# A nanobody against a DUF3892 domain-containing protein: reading the interface

The target is the DUF3892 domain-containing protein from Lactobacillaceae.

Target sequence: MSENVFFNPGQAVASSFDYHEAYVAAKIYRQKNNHELLLVQEKGTGKPYYVFDAAATKDNNQPTKNYHLVNRLK

Starting nanobody, numbered like the target by simple order along the chain: QVKLQESGGGLVQPGESLTLSCAVSVRIESIEEIGWYRQAPGKQREMVASILYKFPPYYLDSVKGRFTVSRDNTKNTVKLQMNSLKPEDTAIYYCNADSQPNNRLYEYWGQGTQVTVSS

Folding the sequences together gives this model.
Amino acid sequence: MSENVFFNPGQAVASSFDYHEAYVAAKIYRQKNNHELLLVQEKGTGKPYYVFDAAATKDNNQPTKNYHLVNRLK
Amino acid sequence: QVKLQESGGGLVQPGESLTLSCAVSVRIESIEEIGWYRQAPGKQREMVASILYKFPPYYLDSVKGRFTVSRDNTKNTVKLQMNSLKPEDTAIYYCNADSQPNNRLYEYWGQGTQVTVSS
């Protein structure tokens, strides 16, 4: 069951159409920042995976997108 | 929870091989992702190889073709075969795993094992 999360697309720290590549990128980023990371996918067919920092500050002047939460890396 | 114990490090000459092992305290099939990191003195820790369950392994570009990561479900271990070792492979090597007990991936680390390739 997927969870919906909302982020400004410009805050993504990585993206890939390959799940394993996105996963690896998330793990590498976590090493550097010791933050919880969200591996997500935009709704729709053929969309890439994105990685967001769970602590990312949302800018009220920027629109957010709705993503499916795929995994949460703590 | 999940405990990881590395072994197999040592001092070798350039061009030689070593096999590192990581013993896992839970069934390895329950581990979402497991692999190896390394850290040389004064350098950032870097991912060397990763097994994501049911996916082809990931390798750092500088070790591709020389290193092979594999699982041994019978012995409940993950191995890193390191061939054609170079002085730049000198580092502490850490086993690392993600496990997902509650829809969240928790990270676990081993203590590390030293690999030294003489120059």

Every structure and every outcome here is computed, not measured, so any of these binding effects may turn out to be mistaken.

## Across the three CDRs

What happens when glutamate 32 in CDR1 is changed to leucine and leucine 105 in CDR3 to lysine?

The variant comes out behind in the prediction, and the parent sequence stays as it is. In that parent, the binder's Glu32 only grazes the target's Tyr19 and Tyr23. Leu105 does more: it rests against the target's Tyr23, Asn71 and Leu73, and its backbone bonds to the backbones of Arg72 and Lys74. The variant's own structure is not predicted reliably, so its new contacts can't be read. One plausible reason is that Lys105 brings a positive charge close to two positive target residues, but the two substitutions are not separated.

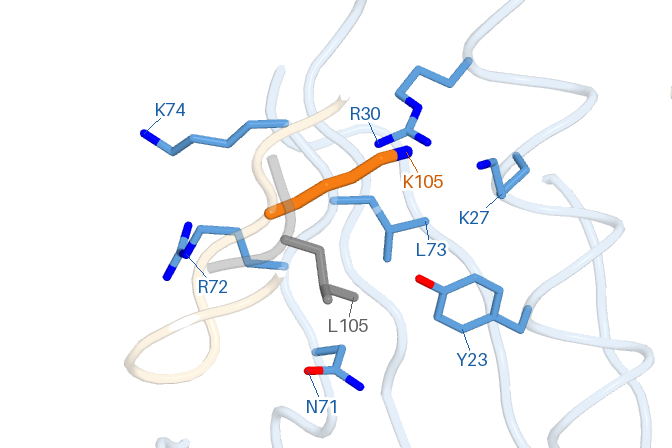
Leucine 105 to lysine, laid onto the earlier design's pose, with the old side chain in gray, the new one in orange and target residues including Tyr23, Asn71, Arg72, Leu73 and Lys74 in blue. Only one of the repeated predictions is pictured each time, with dashes for its possible hydrogen bonds; a bond that most other predictions lack is treated as absent in the text.

What if tyrosine 58 in CDR2 becomes phenylalanine while, in CDR3, alanine 97 becomes glutamate and glutamine 100 becomes histidine?

The calculation disfavors this variant, and none of the three substitutions is kept. Before the change, the binder's Tyr58 sits against the target's Val24, Gln100 hydrogen-bonds to Asn71, and Ala97 has no lasting contact with the target. Where the new side chains settle is uncertain. Phenylalanine differs from tyrosine only by a hydroxyl group and could still cover Val24, so the contacts do not show which substitution is to blame.

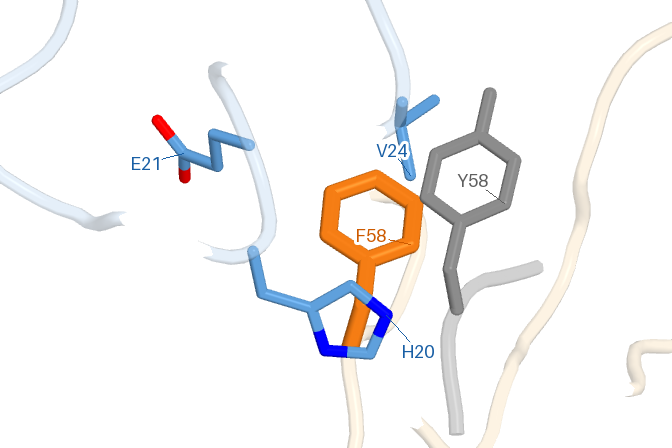
Tyrosine 58 to phenylalanine, with the target's His20, Glu21 and Val24.

## CDR2 position 52 and its surroundings

How does the binder fare when leucine 52 in CDR2 is changed, alone, to lysine?

It scores below the parent sequence, which keeps its leucine. The binder's Leu52 nestles against the target's Tyr19, His20 and Tyr23. No trustworthy structure is available for the lysine variant, but here a single substitution carries the whole result. The likely reason is that a charged side chain is a poor substitute for a hydrophobic one among these rings.

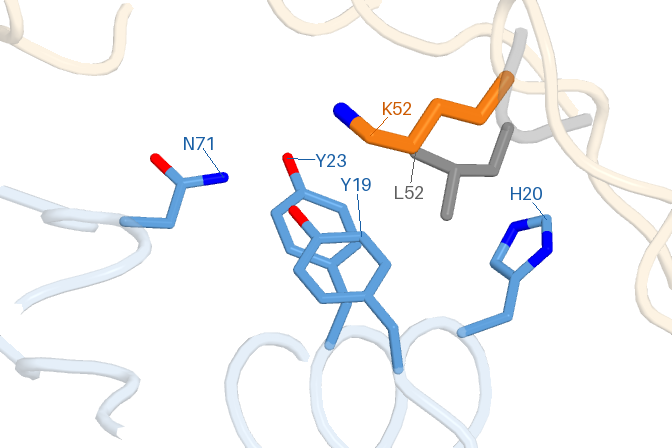
Leucine 52 to lysine, with the target's Tyr19, His20, Tyr23 and Asn71.

Can the interface take three substitutions together: serine 50 to threonine in CDR2, and asparagine 103 to tyrosine and glutamate 107 to tyrosine in CDR3?

This variant falls behind in the prediction, and the parent sequence is unchanged. Two of the replaced residues do little at the start, since the binder's Ser50 just reaches the target's His20 and Asn103 just reaches Arg72. Glu107 matters more, lying against the target's Arg30 and forming a salt bridge with it. The variant's pose is unclear. Tyrosine carries no charge to pair with Arg30, which may explain part of the loss, though the other two changes could also contribute.

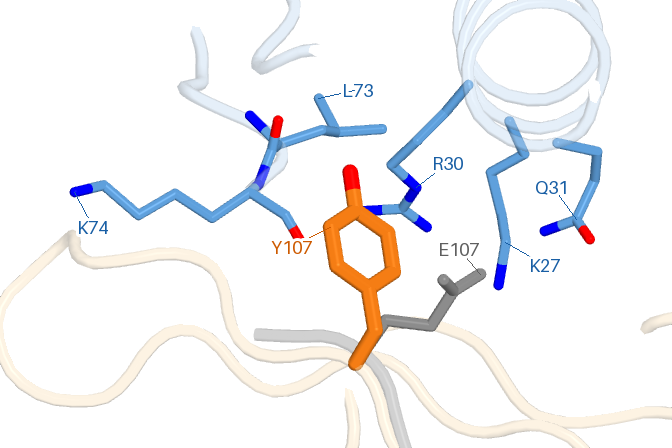
Glutamate 107 to tyrosine, laid onto the earlier design's pose, with the target's Lys27, Arg30, Gln31, Leu73 and Lys74.

What is the result of changing leucine 52 to isoleucine together with asparagine 96, in CDR3, to tyrosine?

The pair is disfavored by the calculation, so Leu52 and Asn96 both remain. In the parent sequence, Leu52 covers the target's Tyr19, His20 and Tyr23, while the binder's Asn96 hydrogen-bonds to Lys27. The model gives no dependable view of the new contacts. Isoleucine is as hydrophobic as leucine and about the same size, so the larger tyrosine at position 96 is the more likely source of trouble, but this variant alone cannot settle that.

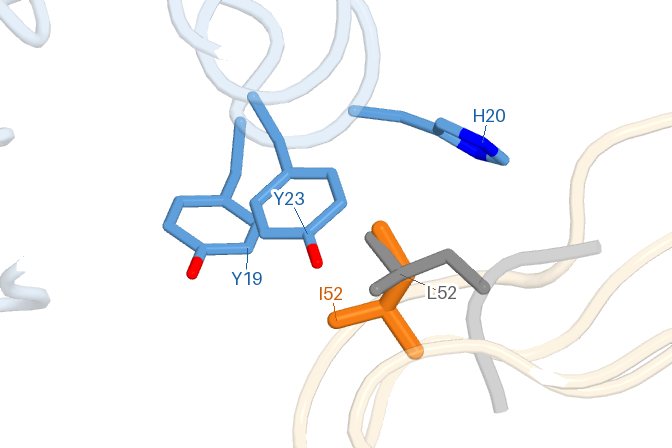
Leucine 52 to isoleucine, with the target's Tyr19, His20 and Tyr23.

## Charged and polar contacts in CDR3 and CDR2

What does the binder lose, if anything, when aspartate 98 in CDR3 becomes glycine?

The variant scores below the parent sequence, and Asp98 stays. This binder residue has several roles: it hydrogen-bonds to the target's Tyr23, lies against Lys27, and forms salt bridges with Lys27 and Arg30. The glycine variant has no well-defined predicted pose. Since this is the only substitution, the inference is fairly direct: glycine has no side chain, and so no charge to offer the two basic target residues.

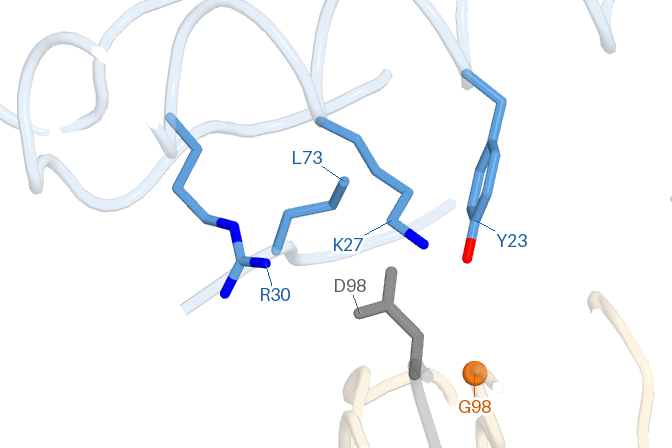
Aspartate 98 to glycine, with the target's Tyr23, Lys27, Arg30 and Leu73.

Does position 52 accept glutamine, when isoleucine 28 in CDR1 is also changed to leucine?

The prediction places this variant behind, and neither substitution is adopted. The binder's Ile28 makes no steady contact with the target, whereas Leu52 lies on Tyr19, His20 and Tyr23. The new arrangement cannot be modelled with confidence. Glutamine is polar where leucine is hydrophobic, which probably weakens the fit, although the change at position 28 has not been ruled out.

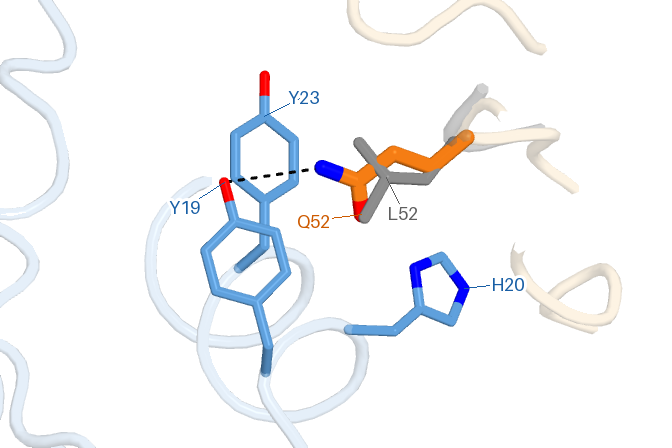
Leucine 52 to glutamine, with the target's Tyr19, His20 and Tyr23.

What follows from changing serine 50 to alanine and proline 56 to lysine in CDR2, along with tyrosine 106 to phenylalanine in CDR3?

The calculation disfavors the combination, so the parent sequence carries on. There, the binder's Ser50 brushes the target's His20, Pro56 hydrogen-bonds to His20 through its backbone, and Tyr106 rests on Lys74. The variant's contacts are not reliably predicted. Because Pro56 works through its backbone, a different side chain there need not break the bond, and the known contacts leave this result unexplained.

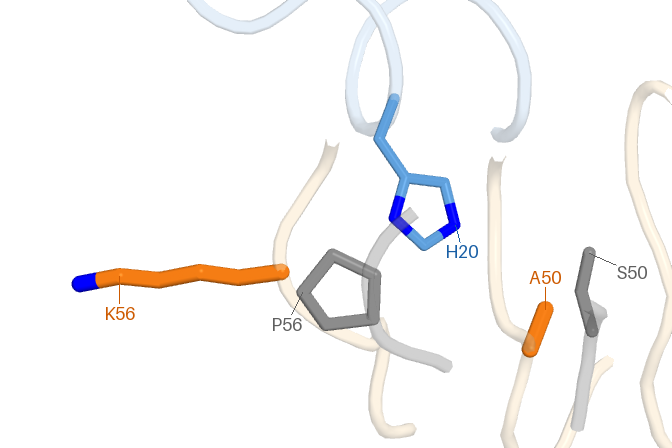
Proline 56 to lysine and serine 50 to alanine, with the target's His20.

How does the binder respond when phenylalanine 55 in CDR2 becomes tyrosine, and in CDR3 aspartate 98 becomes arginine and arginine 104 becomes tyrosine?

It comes out behind, and all three original residues are retained. The binder's Phe55 covers the target's Tyr19 and His20. Asp98 pairs with Lys27 and Arg30, and Arg104 lies against Arg72 and Lys74, whose charge matches its own. The variant's structure remains uncertain. Arg98 would put a positive charge where the target is already positive, which is a reasonable suspect, but the other two substitutions cannot be judged from this trial.

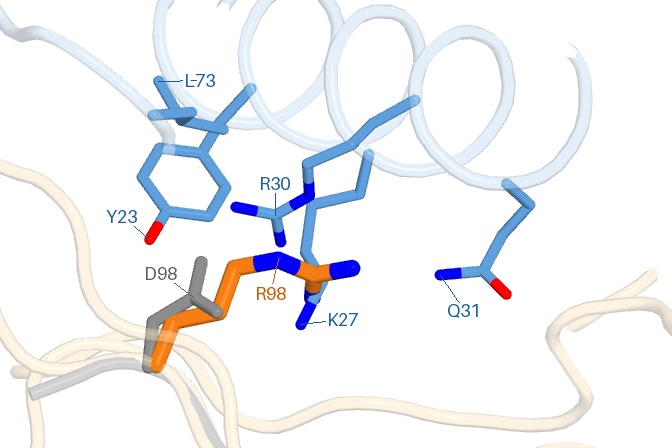
Aspartate 98 to arginine, laid onto the earlier design's pose, with the target's Tyr23, Lys27, Arg30, Gln31 and Leu73.

## CDR2 position 52 and the far end of CDR3

What if leucine 52 becomes isoleucine again, this time with arginine 104 in CDR3 changed to glutamate?

This variant comes out ahead in the prediction, and both substitutions pass into the new parent sequence. The binder's Ile52 keeps the contacts of leucine with the target's Tyr19, His20 and Tyr23. At position 104, arginine had sat beside Arg72 and Lys74, while Glu104 now lies against Lys74. The binder's Glu32 also gains a hydrogen bond to the target's Tyr19. Replacing a like charge with an opposite one probably helps, though the two changes were tested only as a pair.

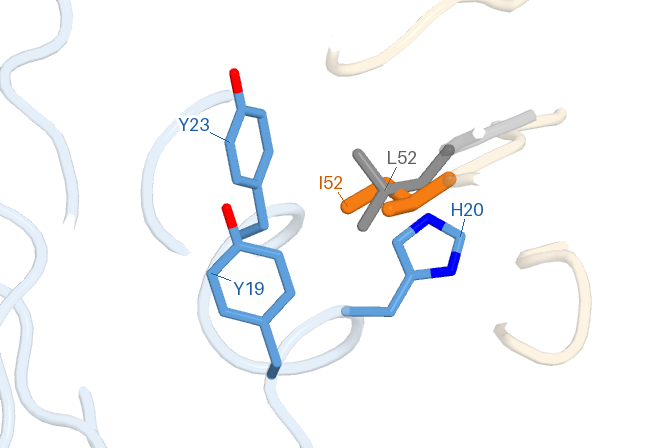
Leucine 52 to isoleucine, with the target's Tyr19, His20 and Tyr23.

Does changing asparagine 103 in CDR3 to aspartate alter the picture?

Hardly: the variant scores level with the parent sequence, which keeps its asparagine. Both the old and the new side chain just touch the target's Arg72. With so slight a contact before and after, a negligible predicted effect is no surprise.

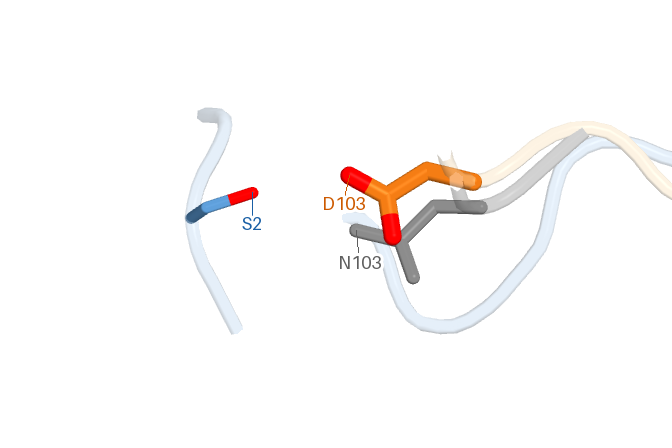
Asparagine 103 to aspartate, with the target's Ser2.

With isoleucine now at position 52, what does glutamine do there as the only substitution?

It scores far below the parent sequence, and Ile52 stays. The isoleucine lies on the target's Tyr19, His20 and Tyr23, and once glutamine replaces it the predicted pose is no longer reliable. No second substitution clouds this result. It supports the inference that a polar side chain suits this hydrophobic contact badly.

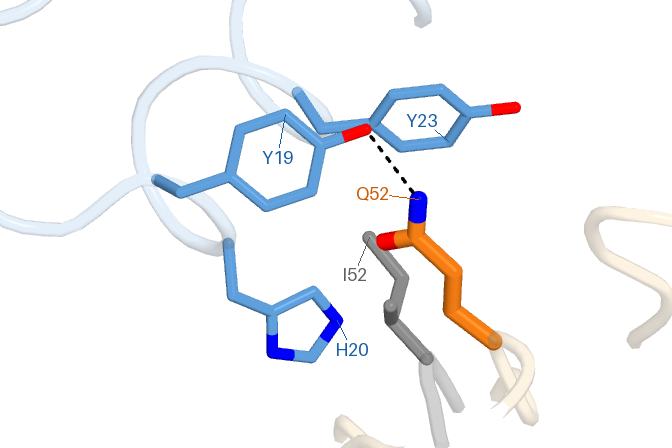
Isoleucine 52 to glutamine, with the target's Tyr19, His20 and Tyr23.

Is leucine 105 in CDR3 equally sensitive to glutamine?

No: this variant is about even with its parent in the calculation, and leucine is retained. The binder's Gln105 gives up leucine's contact with the target's Tyr23 but still lies on Asn71 and Leu73 and keeps the backbone bonds to Arg72 and Lys74. It adds a hydrogen bond to Asn71 and, through its own backbone, another to Arg30. The polar gains may roughly offset the lost hydrophobic contact.

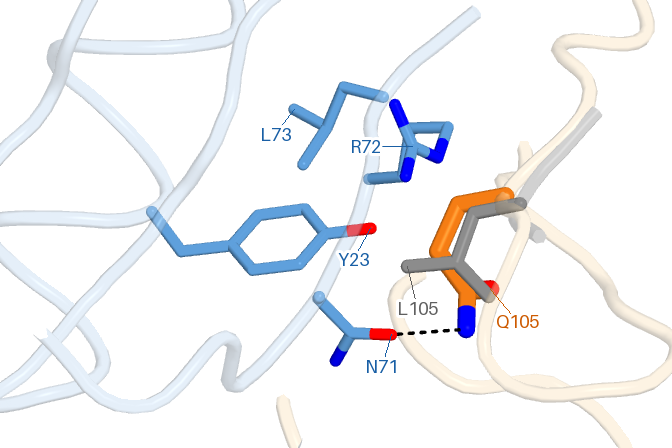
Leucine 105 to glutamine, with the target's Tyr23, Asn71, Arg72 and Leu73.

## The CDR1 and CDR2 faces and the base of CDR3

What happens when glutamate 33 in CDR1 becomes phenylalanine, phenylalanine 55 in CDR2 becomes tyrosine, and glutamine 100 in CDR3 becomes lysine?

The calculation favors this variant, and all three substitutions join the parent sequence. The binder's Phe33 gives up glutamate's salt bridge with the target's Lys27 but still lies against Tyr23 and Lys27. Tyr55 covers Tyr19 and His20 as phenylalanine did. Gln100 had barely met Asn71, whereas the side chain of Lys100 hydrogen-bonds to Asn71 and to the backbone of Val70. Some contacts disappear: the binder's Tyr37 with Gln31, Asp98 with the side of Lys27, and Leu105 with Tyr23. The new polar contacts of Lys100 may help, but the gain belongs to the set.

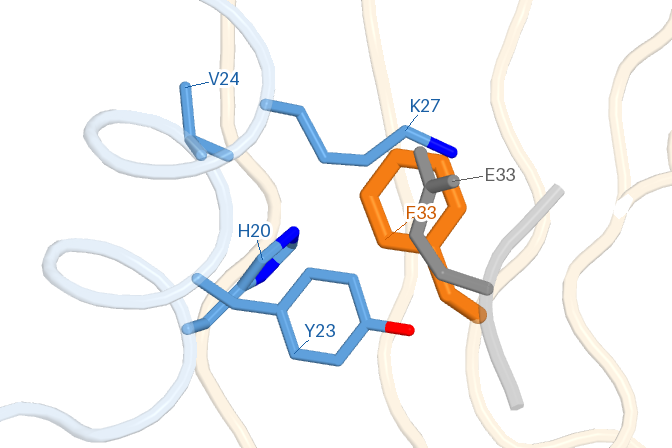
Glutamate 33 to phenylalanine, with the target's His20, Tyr23, Val24 and Lys27.

Can CDR2 be changed further, with tyrosine 55 to leucine and tyrosine 58 to arginine, alongside asparagine 103 to glutamine in CDR3?

The variant comes out behind, so the parent sequence keeps both tyrosines and Asn103. The binder's Leu55 only skims the target's Tyr19 and His20, which Tyr55 had covered. Arg58 leaves Val24 for His20 and Glu21, and Gln103 loses a faint touch on Met1. Lys100 also loses its bond to the backbone of Val70. Glu104 does gain contact with Arg72 and Lys74, and Leu105 with Tyr23. Losing the aromatic ring at position 55 is one likely cost, but not an isolated one.

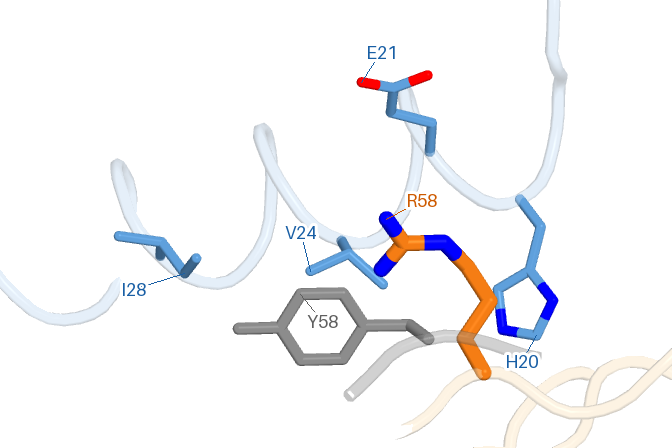
Tyrosine 58 to arginine, with the target's His20, Glu21, Val24 and Ile28.

Would histidine serve at position 58, if glutamate 107 in CDR3 is also shortened to aspartate?

The pair scores below the parent sequence, and neither is kept. The binder's His58 looks well placed: it lies on the target's His20 and Val24 and hydrogen-bonds to Glu21. Position 107 tells another story. Glu107 forms a salt bridge with Lys27, while Asp107 only brushes Lys27 and Arg30. Aspartate has the same charge on a shorter side chain, so reach is the probable difficulty.

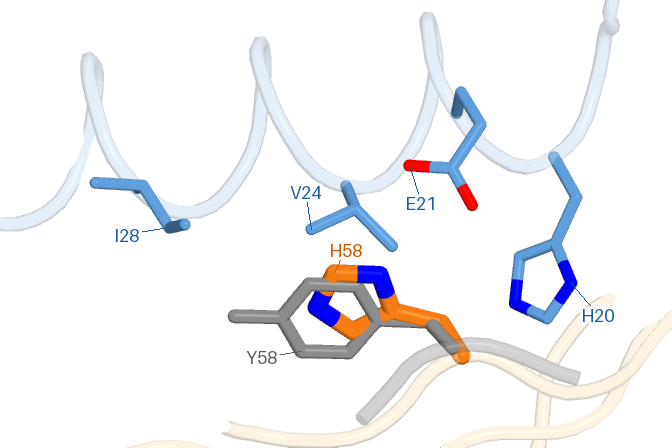
Tyrosine 58 to histidine, with the target's His20, Glu21, Val24 and Ile28.

What if glutamate 107 becomes tryptophan and proline 57 in CDR2 becomes tyrosine?

The variant is far behind in the prediction, and the parent sequence stands. The binder's Pro57 has only a marginal contact with the target's His20, while Glu107 holds its salt bridge with Lys27. The variant yields no dependable pose. Tryptophan is bulky and uncharged, so it cannot replace that charge pairing, though the added tyrosine may share the blame.

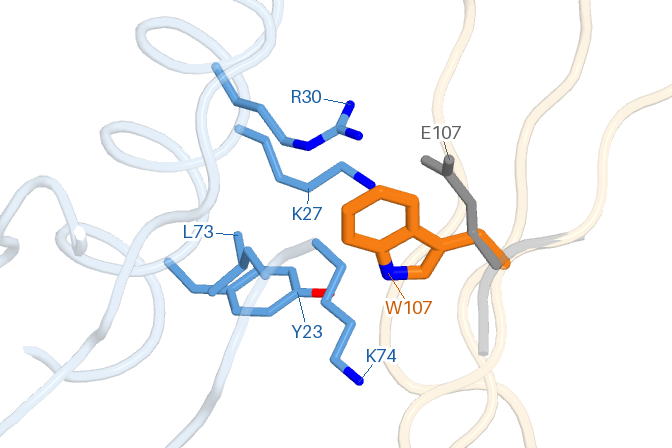
Glutamate 107 to tryptophan, with the target's Tyr23, Lys27, Arg30, Leu73 and Lys74.

## CDR3 positions 103 and 105

Asparagine 103 to aspartate was level with an earlier parent sequence; what does it do in the current one?

This time it comes out ahead, and Asp103 enters the parent sequence. The binder's Asn103 had just touched the target's Met1, and Asp103 has no steady target contact at all. The visible gain is elsewhere, where the binder's Leu105 again lies against Tyr23. How the substitution would bring that about is not clear from the contacts. The contrast with the earlier trial shows that a predicted effect can depend on the surrounding sequence.

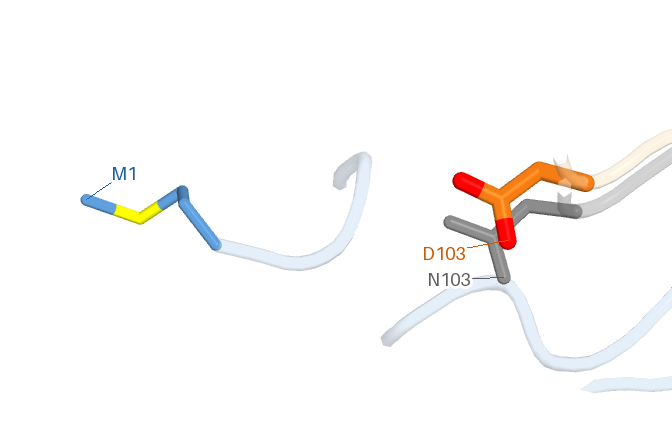
Asparagine 103 to aspartate, with the target's Met1.

Finally, how does the binder fare with isoleucine 52 back to leucine, lysine 54 in CDR2 to aspartate, and leucine 105 to valine?

The calculation disfavors this variant, leaving the parent sequence as it was. The binder's Leu52 still covers the target's Tyr19, His20 and Tyr23, and position 54 has no steady contact before or after. Val105 keeps Asn71 and Leu73 and gains backbone bonds to Arg72 and Lys74, but loses Tyr23, perhaps because valine is smaller. Glu32 loses its contacts with Tyr19 and Tyr23, and Ser50 its hydrogen bond to His20. New contacts from Tyr37 and Met47 to Gln31, and from Tyr58 to the target's Ile28, do not make up the difference.

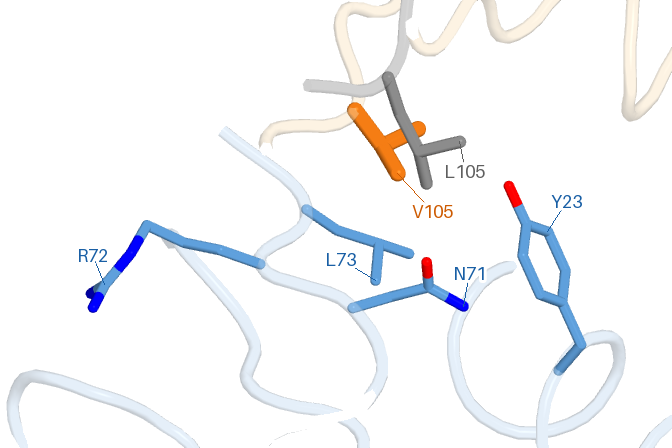
Leucine 105 to valine, with the target's Tyr23, Asn71, Arg72 and Leu73.

## What this target wants from a binder

The best design overall is the parent sequence that gained Asp103. It scores far above the starting nanobody in the prediction and differs from it by Phe33, Ile52, Tyr55, Lys100, Asp103 and Glu104.

Final sequence: QVKLQESGGGLVQPGESLTLSCAVSVRIESIEFIGWYRQAPGKQREMVASIIYKYPPYYLDSVKGRFTVSRDNTKNTVKLQMNSLKPEDTAIYYCNADSKPNDELYEYWGQGTQVTVSS

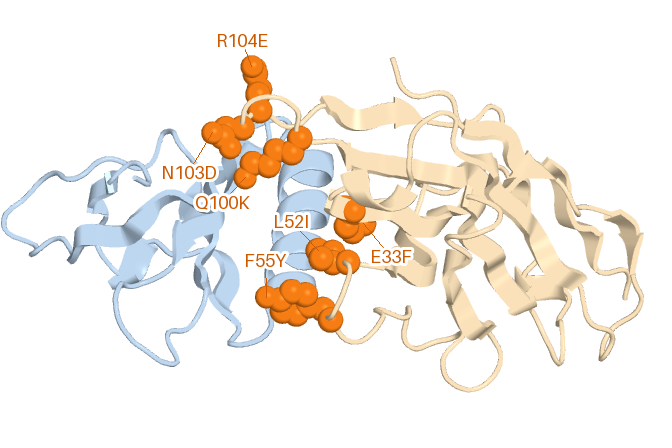
The whole final complex, with the target in pale blue, the binder in pale orange and the side chains that differ from the start as orange spheres.

The predictions favor a hydrophobic side chain at position 52, facing the target's Tyr19, His20 and Tyr23. Isoleucine and leucine both make these contacts, while lysine and glutamine each fall behind as lone substitutions. Nearby, aromatic residues suit positions 33 and 55, although Phe33 and Tyr55 arrived together with Lys100.

Around the target's Lys27 and Arg30, the predictions favor acids. Asp98 is the better supported, since glycine alone is disfavored there. Glu107 outperforms tyrosine, aspartate and tryptophan, but each of those was tested in company. Glu104 suits the neighborhood of Arg72 and Lys74, with the caution that it came in with Ile52.

Positive charge is not unwelcome everywhere: Lys100 belongs to a favored set and bonds to Asn71 and the backbone of Val70. It looks riskier at positions 98 and 105, close to the target's basic residues. Position 105 is otherwise fairly tolerant, with glutamine level with leucine. Tyr58 is best left alone for now, because every variant that changed it fell behind, always alongside other substitutions.

Above all, the predictions advise against putting polar or charged groups at position 52 or giving up the acid at position 98. Asp103 adds a final caution: retest a neutral substitution when its surroundings change.